Researcher: The target is a DinB-like domain-containing protein from Bacteroidota.

Target sequence: MKKVAKENLIQLSGMLQLISKEQYTQNSEILSGSSVGQHIRHILEFYLLLVSGSFSGIISYDKRQRDKQIEENPLIALETIDRLLKGIDTLDLGQTVKFEGDFTTDGSHDNFTASSVGRELAYCIEHSIHHQAIIKAGLIGLGLSALTDEDFGVAYSTIRYRKNQCAQ

Starting minibinder sequence: SEELARLKRELYERLKKYAPNSPEIKRFYAGFKRHEKSPDFNRKELKRFIRHEIYVLRYRIEAGKATEAERRLLEELEELLEEV

Co-folded model of the target and the binder:
């Protein structure tokens, strides 16, 4: 699981090293008026909340800071990935945590569901893959398909299948 | 600063040497050329770029995917990182 998350972050960094600040912040209709930078911020903030929540024992993705620096500057996004690669190495995937969500209509403070760091890491990976698929479509529409490889935004089971076919 | 310019030049020369022999090094080289001219690119960013590629090359060695050029670049980057 940790290896898969780190591979996902390395794949993001590959695109981020190639994209210009103008391309990163450009809004497009294919991205429903958003930018590549906004999607990257969303991905990275989920991972950041997982890492911080593993220390506190509570994970809440609704409490994202929405850091504009991450969405406006690919160098800040790259710095954030470097911190996450280190943070993921520190995780205990078997650790029990509480997932906090807005499941109440009356504002009750008993909004916790039992979870684990490993389960939440798997969620962050799938969340990243979904946003990567959107980013890839946006980049193709902008004529920037060269910024990503074939596997960008593709499910890992599909990548493994392709690799096994090529190895023959 | 003069020291930063020297360190960038040393990284540039190593990447240029090995890039023809590795798609990974070629990609990293293109990324470095893109960002190193930015006013936001300082010594901290140079250190981060070098550490990141060291991480990637170690991963590729562990996975059995690394070329000889990648193995040689890893050694040279580890030496360069000590100066940054």
């Amino acid at each position: 699981m940790k290896k898969v998350a780190k591979e996902n972050l390395i794949q993001l960094s590959g695109m981020l090293q190639l994209i210009s600040k103008e391309q990163y912040t450009q809004n497009s209709e294919i991205l429903s008026g958003s930018s590549v930078g906004q999607h990257i911020r969303h991905i990275l903030e989920f991972y950041l909340l997982l890492v911080s929540g593993s220390f506190s024992g509570i994970i809440s993705y609704d409490k994202r800071q929405r850091d504009k620096q991450i969405e406006e500057n690919p160098l800040i996004a790259l710095e954030t990935i470097d911190r996450l690669l280190k943070g993921i190495d520190t995780l205990d995937l078997g650790q029990t945590v509480k997932f906090e969500g807005d499941f109440t209509t009356d504002g009750s403070h008993d909004n916790f569901t039992a979870s684990s760091v490993g389960r939440e890491l798997a969620y962050c990976i799938e969340h990243s893959i979904h946003h990567q698929a959107i980013i890839k479509a946006g980049l193709i529409g902008l004529g920037l398909s060269a910024l990503t490889d074939e596997d960008f935004g593709v499910a890992y089971s599909t990548i493994r299948y392709r690799k096994n076919q090529c190895a023959q | 600063s003069e020291e930063l310019a020297r360190l960038k030049r040393e990284l540039y020369e190593r990447l240029k040497k090995y890039a023809p022999n590795s798609p990974e090094i070629k990609r990293f080289y293109a990324g470095f050329k893109r960002h190193e001219k930015s006013p936001d690119f300082n010594r901290k960013e140079l250190k981060r770029f070098i550490r990141h590629e060291i991480y990637v090359l170690r991963y590729r060695i562990e996975a059995g995917k690394a070329t000889e050029a990648e193995r040689r670049l890893l050694e040279e980057l580890e030496e360069l990182l000590e100066e940054v």

Modeller: All structures and binding effects here are computed rather than measured.

Researcher: Is the binder edit His52→Val an upgrade over the starting design?

Modeller: No, it's predicted to be a large downgrade. His52, on helix 3, hydrogen-bonds to target Ser13, which valine's side chain cannot do. That may be the cause, but the mutant cannot be placed reliably on the target.

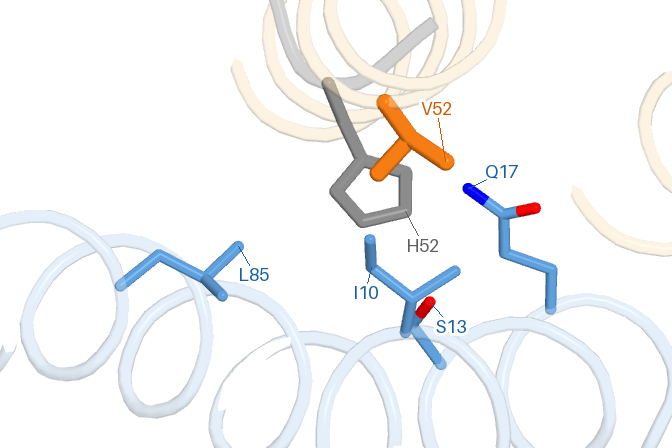
His52→Val overlaid on the earlier pose, with the old side chain gray, the new one orange, and target Ile10, Ser13, Gln17 and Leu85 blue. These views use one predicted model apiece and draw its polar contacts as dashes; some don't hold up in repeat predictions, and the text doesn't count them.

Researcher: What consequence does Tyr59→Lys have for binding?

Modeller: Predicted binding becomes much weaker. Tyr59, on helix 3, rests against target Lys3 and Glu7 and hydrogen-bonds to the latter. The mutant's pose is uncertain, but a flexible lysine is probably a poor substitute for the ring.

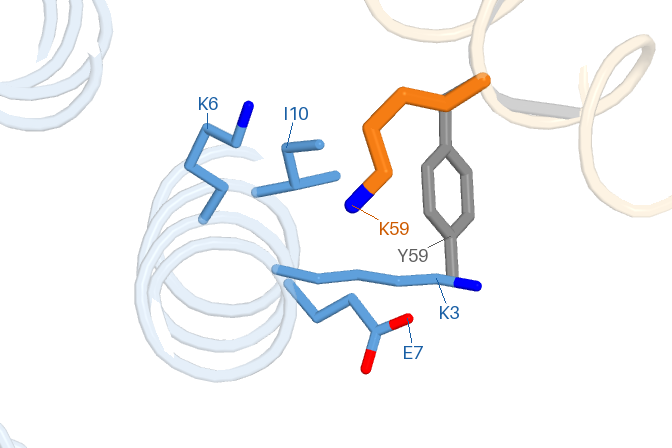
Tyr59→Lys overlaid on the earlier pose, beside target Lys3, Lys6, Glu7 and Ile10.

Researcher: Is it correct that Tyr29→Leu outperforms the starting design?

Modeller: Yes, it's predicted to, and it becomes the incumbent. Neither side chain at this helix 2 position keeps contact with the target. Binder Phe28 and Arg34 gain packing against target Gln17 and Ile19 respectively, suggesting an indirect effect.

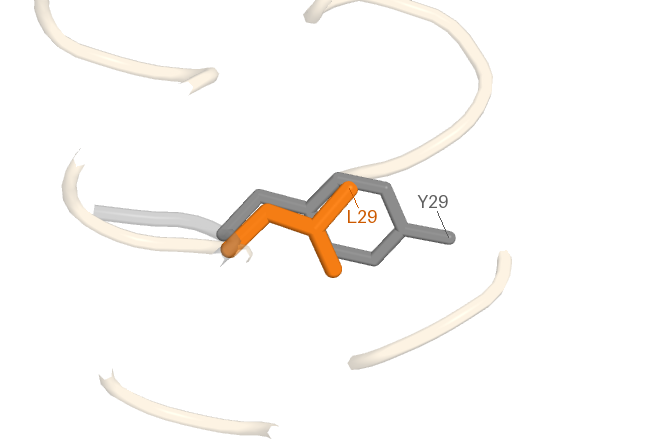
Tyr29→Leu, with no target residue near enough to draw.

Researcher: Is Arg27→Gln/Phe28→Gln/Asp40→Glu an upgrade over the incumbent?

Modeller: No, it's modelled as a steep downgrade. On helix 2, position 27 loses target Leu18 but keeps Gly14, while 28 trades packing against target Gln17 for a hydrogen bond. In the loop, Glu40 replaces a hydrogen bond to target Asn73 with a salt bridge to Lys21. The polar contacts may not repay the lost packing, though no edit can be blamed individually.

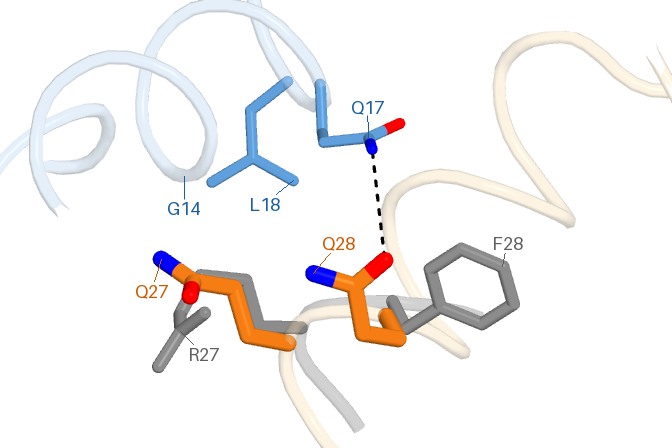
Arg27→Gln/Phe28→Gln with target Gly14, Gln17 and Leu18.

Researcher: What does Phe28→Gly/Lys33→Arg/Glu75→Ala do to binding?

Modeller: Computed binding weakens. Gly28 only grazes target Gln17, where the ring used to pack, while binder positions 33 (helix 2) and 75 (helix 4) have no lasting target contact before or after. Glycine may also loosen helix 2, but the edits' effects cannot be separated.

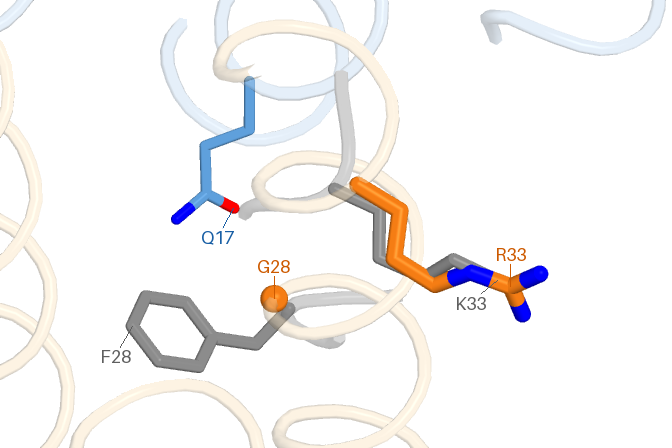
Phe28→Gly/Lys33→Arg with target Gln17.

Researcher: Is it correct that Arg27→Leu beats the incumbent?

Modeller: No, it's predicted to underperform badly. Leucine keeps arginine's packing against target Gly14 and Leu18, so its own contacts don't explain the drop. Elsewhere, contacts shift both ways, and binder Phe28 parting from target Gln17 may contribute.

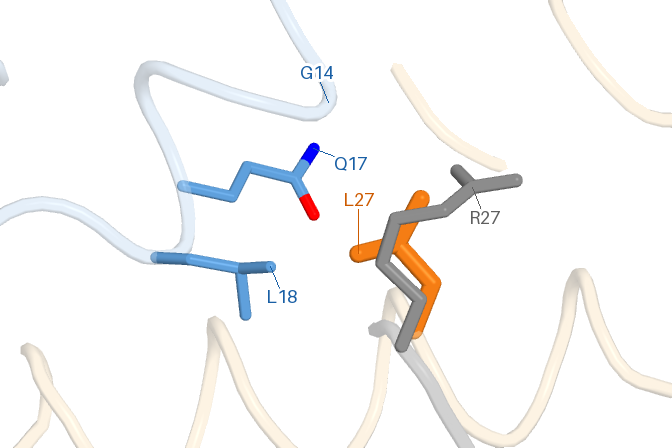
Arg27→Leu with target Gly14, Gln17 and Leu18.

Researcher: Is Arg34→Ile an upgrade?

Modeller: Yes, a predicted upgrade, and it is carried forward. Arg34, on helix 2, hydrogen-bonds to the backbone of target Leu18 and lies against Ile19 and Ser20. Isoleucine gives up that bond and packs against target Leu18 and Ser20, suggesting that a compact hydrophobic group suits this patch. Binder Glu53 also gains a hydrogen bond to target Gln17.

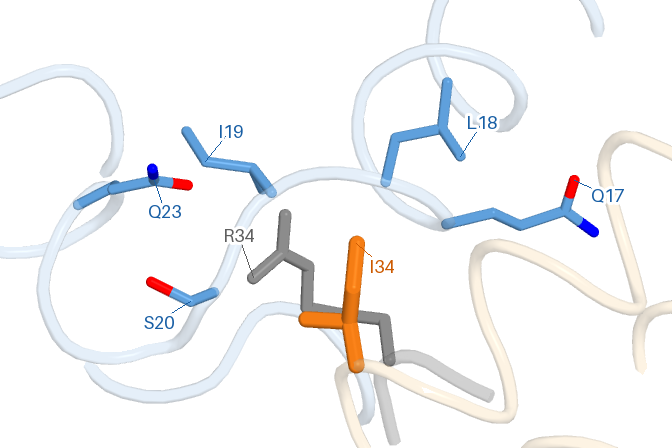
Arg34→Ile with target Gln17, Leu18, Ile19, Ser20 and Gln23.

Researcher: What consequence does Tyr55→Thr have?

Modeller: Binding is expected to become far weaker. Tyr55, on helix 3, spans target Asp82 and Lys86, whereas the shorter threonine reaches only Asp82. Binder Glu53 and His35 also lose hydrogen bonds to target Gln17 and the Ile19 backbone, so the cost may extend beyond the ring.

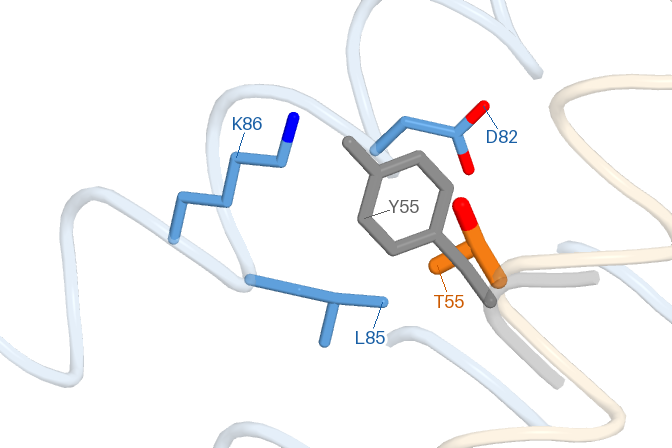
Tyr55→Thr with target Asp82, Leu85 and Lys86.

Researcher: Is it fair to say Arg51→Gly outperforms the incumbent?

Modeller: No, its modelled binding is far worse. Arg51 only brushes target Asp82, and glycine makes no steady contact. Yet the salt bridges from binder Asp40 and Arg48 to target Lys21 and Glu79 disappear, perhaps because glycine destabilizes helix 3.

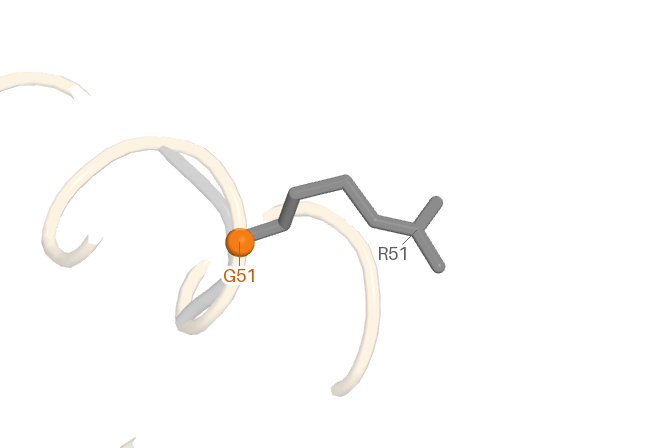
Arg51→Gly, with the old binder overlaid on the new pose and no target residue near enough to draw.

Researcher: Is Gly31→Pro an upgrade?

Modeller: No, it's a predicted downgrade. Proline packs against target Gln17 and Leu18, which glycine scarcely reaches, but binder Arg27 loses target Gly14, and binder His35 loses its bond to the target's Ile19 backbone. Proline lacks a backbone amide hydrogen and plausibly distorts helix 2.

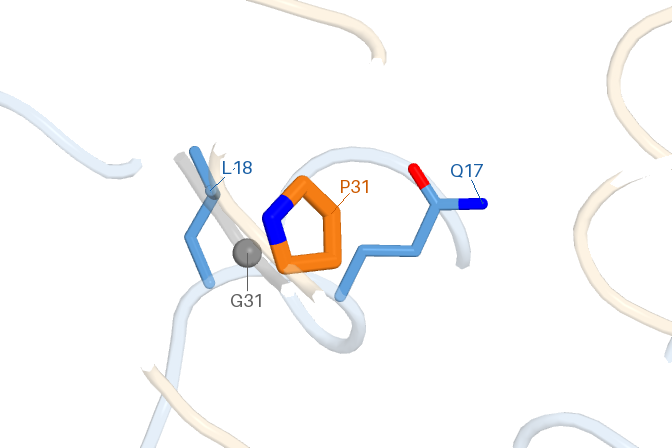
Gly31→Pro with target Gln17 and Leu18.

Researcher: How does Arg27→Leu/Glu45→Asp/Tyr55→Thr affect binding?

Modeller: Predicted binding becomes stronger, making this mutant the incumbent. Leu27 retains target Leu18 but drops Gly14 and a hydrogen bond to Gln17. Asp45, on helix 3, keeps glutamate's hydrogen bond to target Asn73 and its packing against Leu75. Thr55 holds target Asp82 but loses Lys86. Meanwhile, binder Phe28 and His35 regain packing against target Gln17.

These contacts don't fully explain the gain. Alone, Arg27→Leu fares far worse on an earlier incumbent, as does Tyr55→Thr on this mutant's parent. Glu45→Asp is not isolated, so the credit belongs to the combination.

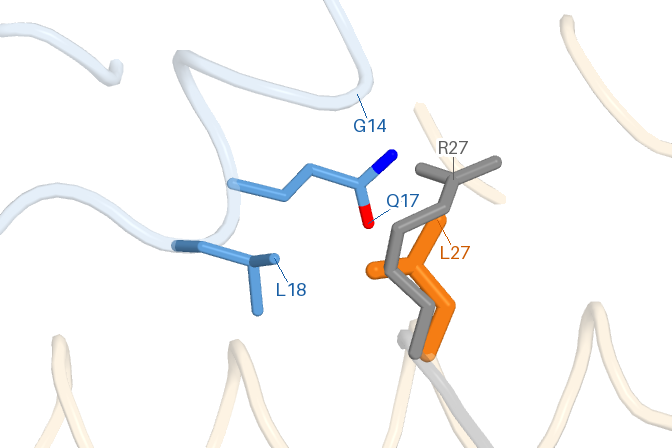
Arg27→Leu in the combined mutant, with target Gly14, Gln17 and Leu18.

Researcher: Is it correct that His35→Phe outperforms the incumbent?

Modeller: No, it's predicted to fall far short. His35, on helix 2, hydrogen-bonds to the backbone of target Leu16 and Gln17 and nestles against Gln17, Pro74 and Leu75. The mutant has no dependable pose, probably because phenylalanine's ring cannot supply those bonds.

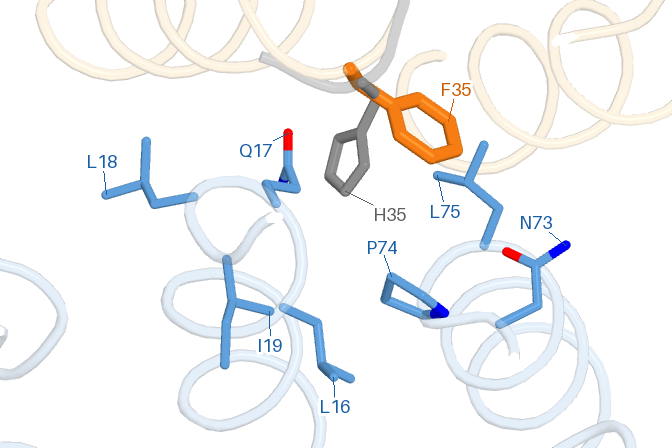
His35→Phe overlaid on the earlier pose, near target Leu16, Gln17, Pro74 and Leu75.

Researcher: Is Arg51→Lys an upgrade?

Modeller: No, it's a predicted sideways move, so Arg51 stays. Both side chains just skim target Asp82. Unlike glycine, lysine preserves positive charge and a preference for helices, and either could explain the tolerance.

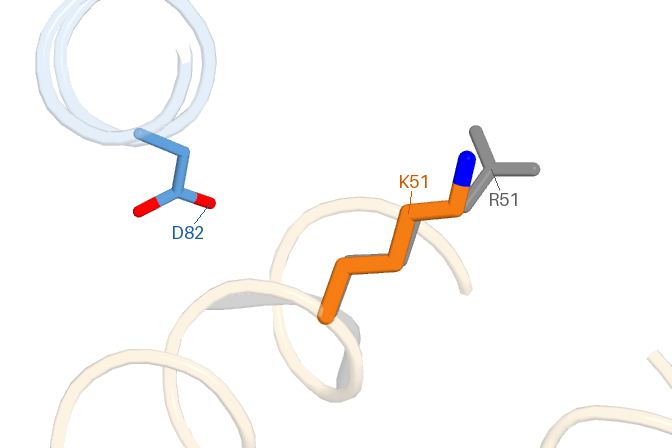
Arg51→Lys with target Asp82.

Researcher: What consequence does Arg48→Leu have?

Modeller: Essentially none for computed binding, and the incumbent stands. On helix 3, leucine keeps the packing against target Leu75 and Glu79 but loses Ile76 and the Glu79 salt bridge. Binder Asp45 also loses its hydrogen bond to target Asn73. Those polar links appear dispensable here.

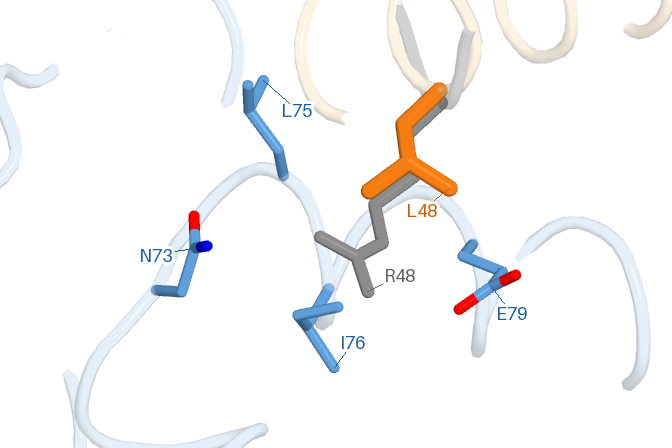
Arg48→Leu with target Asn73, Leu75, Ile76 and Glu79.

Researcher: Is it correct that Ser38→Ala beats the incumbent?

Modeller: No, predicted performance is on par, so Ser38 stays. This loop serine only grazes target Lys21, and alanine has no persistent contact, so little seems to be at stake.

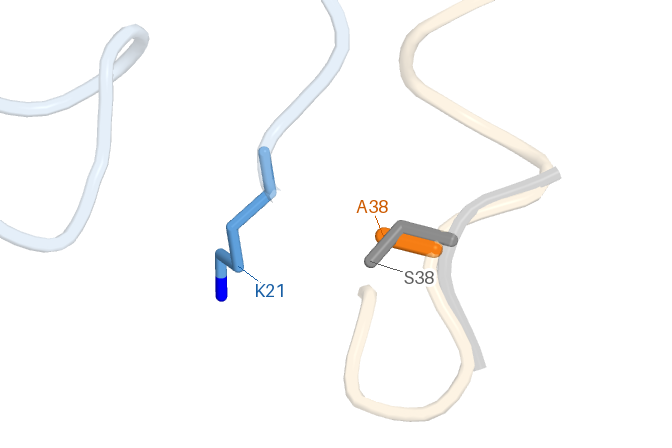
Ser38→Ala with target Lys21.

Researcher: Is Ile34→Trp/Arg48→Trp/Arg51→Gln an upgrade?

Modeller: No, it's modelled as a large downgrade. Trp34 keeps target Leu18 and Ser20 and adds a hydrogen bond to the Leu18 backbone. Trp48 still lies against target Glu79 but loses the salt bridge, Leu75 and Ile76. Gln51, like arginine, hardly meets target Asp82. The bulky rings may fit poorly, though none of these edits is tested alone.

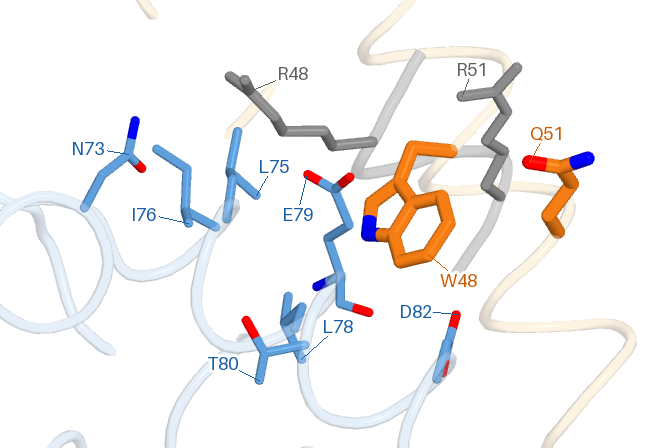
Arg48→Trp/Arg51→Gln with target Leu75, Ile76, Glu79 and Asp82.

Researcher: Which design is best overall?

Modeller: The one carrying Arg27→Leu/Tyr29→Leu/Arg34→Ile/Glu45→Asp/Tyr55→Thr. It is predicted to bind far better than the start, with a confidently modelled interface.

Its sequence: SEELARLKRELYERLKKYAPNSPEIKLFLAGFKIHEKSPDFNRKDLKRFIRHEITVLRYRIEAGKATEAERRLLEELEELLEEV

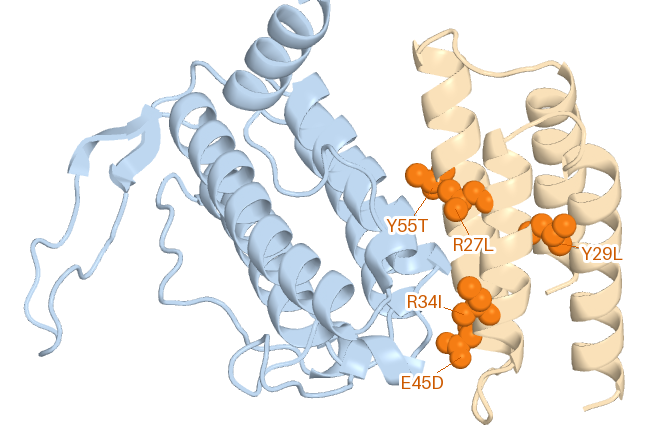
The final complex, with the target pale blue, the binder pale orange, and side chains that differ from the start as orange spheres.

Researcher: What does this target want from a binder?

Modeller: The predictions favor histidines that both pack and hydrogen-bond: binder His35 at the backbone of target Leu16 and Gln17, and binder His52 at target Ser13 and Asp82. Around them, they favor hydrophobic or aromatic packing, with binder Ile34 against target Leu18 and Ser20, Phe28 against target Gln17, and Tyr59 against target Lys6 and Ile10.

In the binder, Leu29 seems to help indirectly, position 48 accepts arginine or leucine, and 51 accepts arginine or lysine. Leu27 and Thr55 are favored only in the combination with Asp45, so those edits are best kept together. The predictions discourage nonpolar replacements for the histidines, lysine at 59, new glycines or prolines within the contacting helices and, less certainly, glutamines at 27 and 28 or tryptophans at 34 and 48.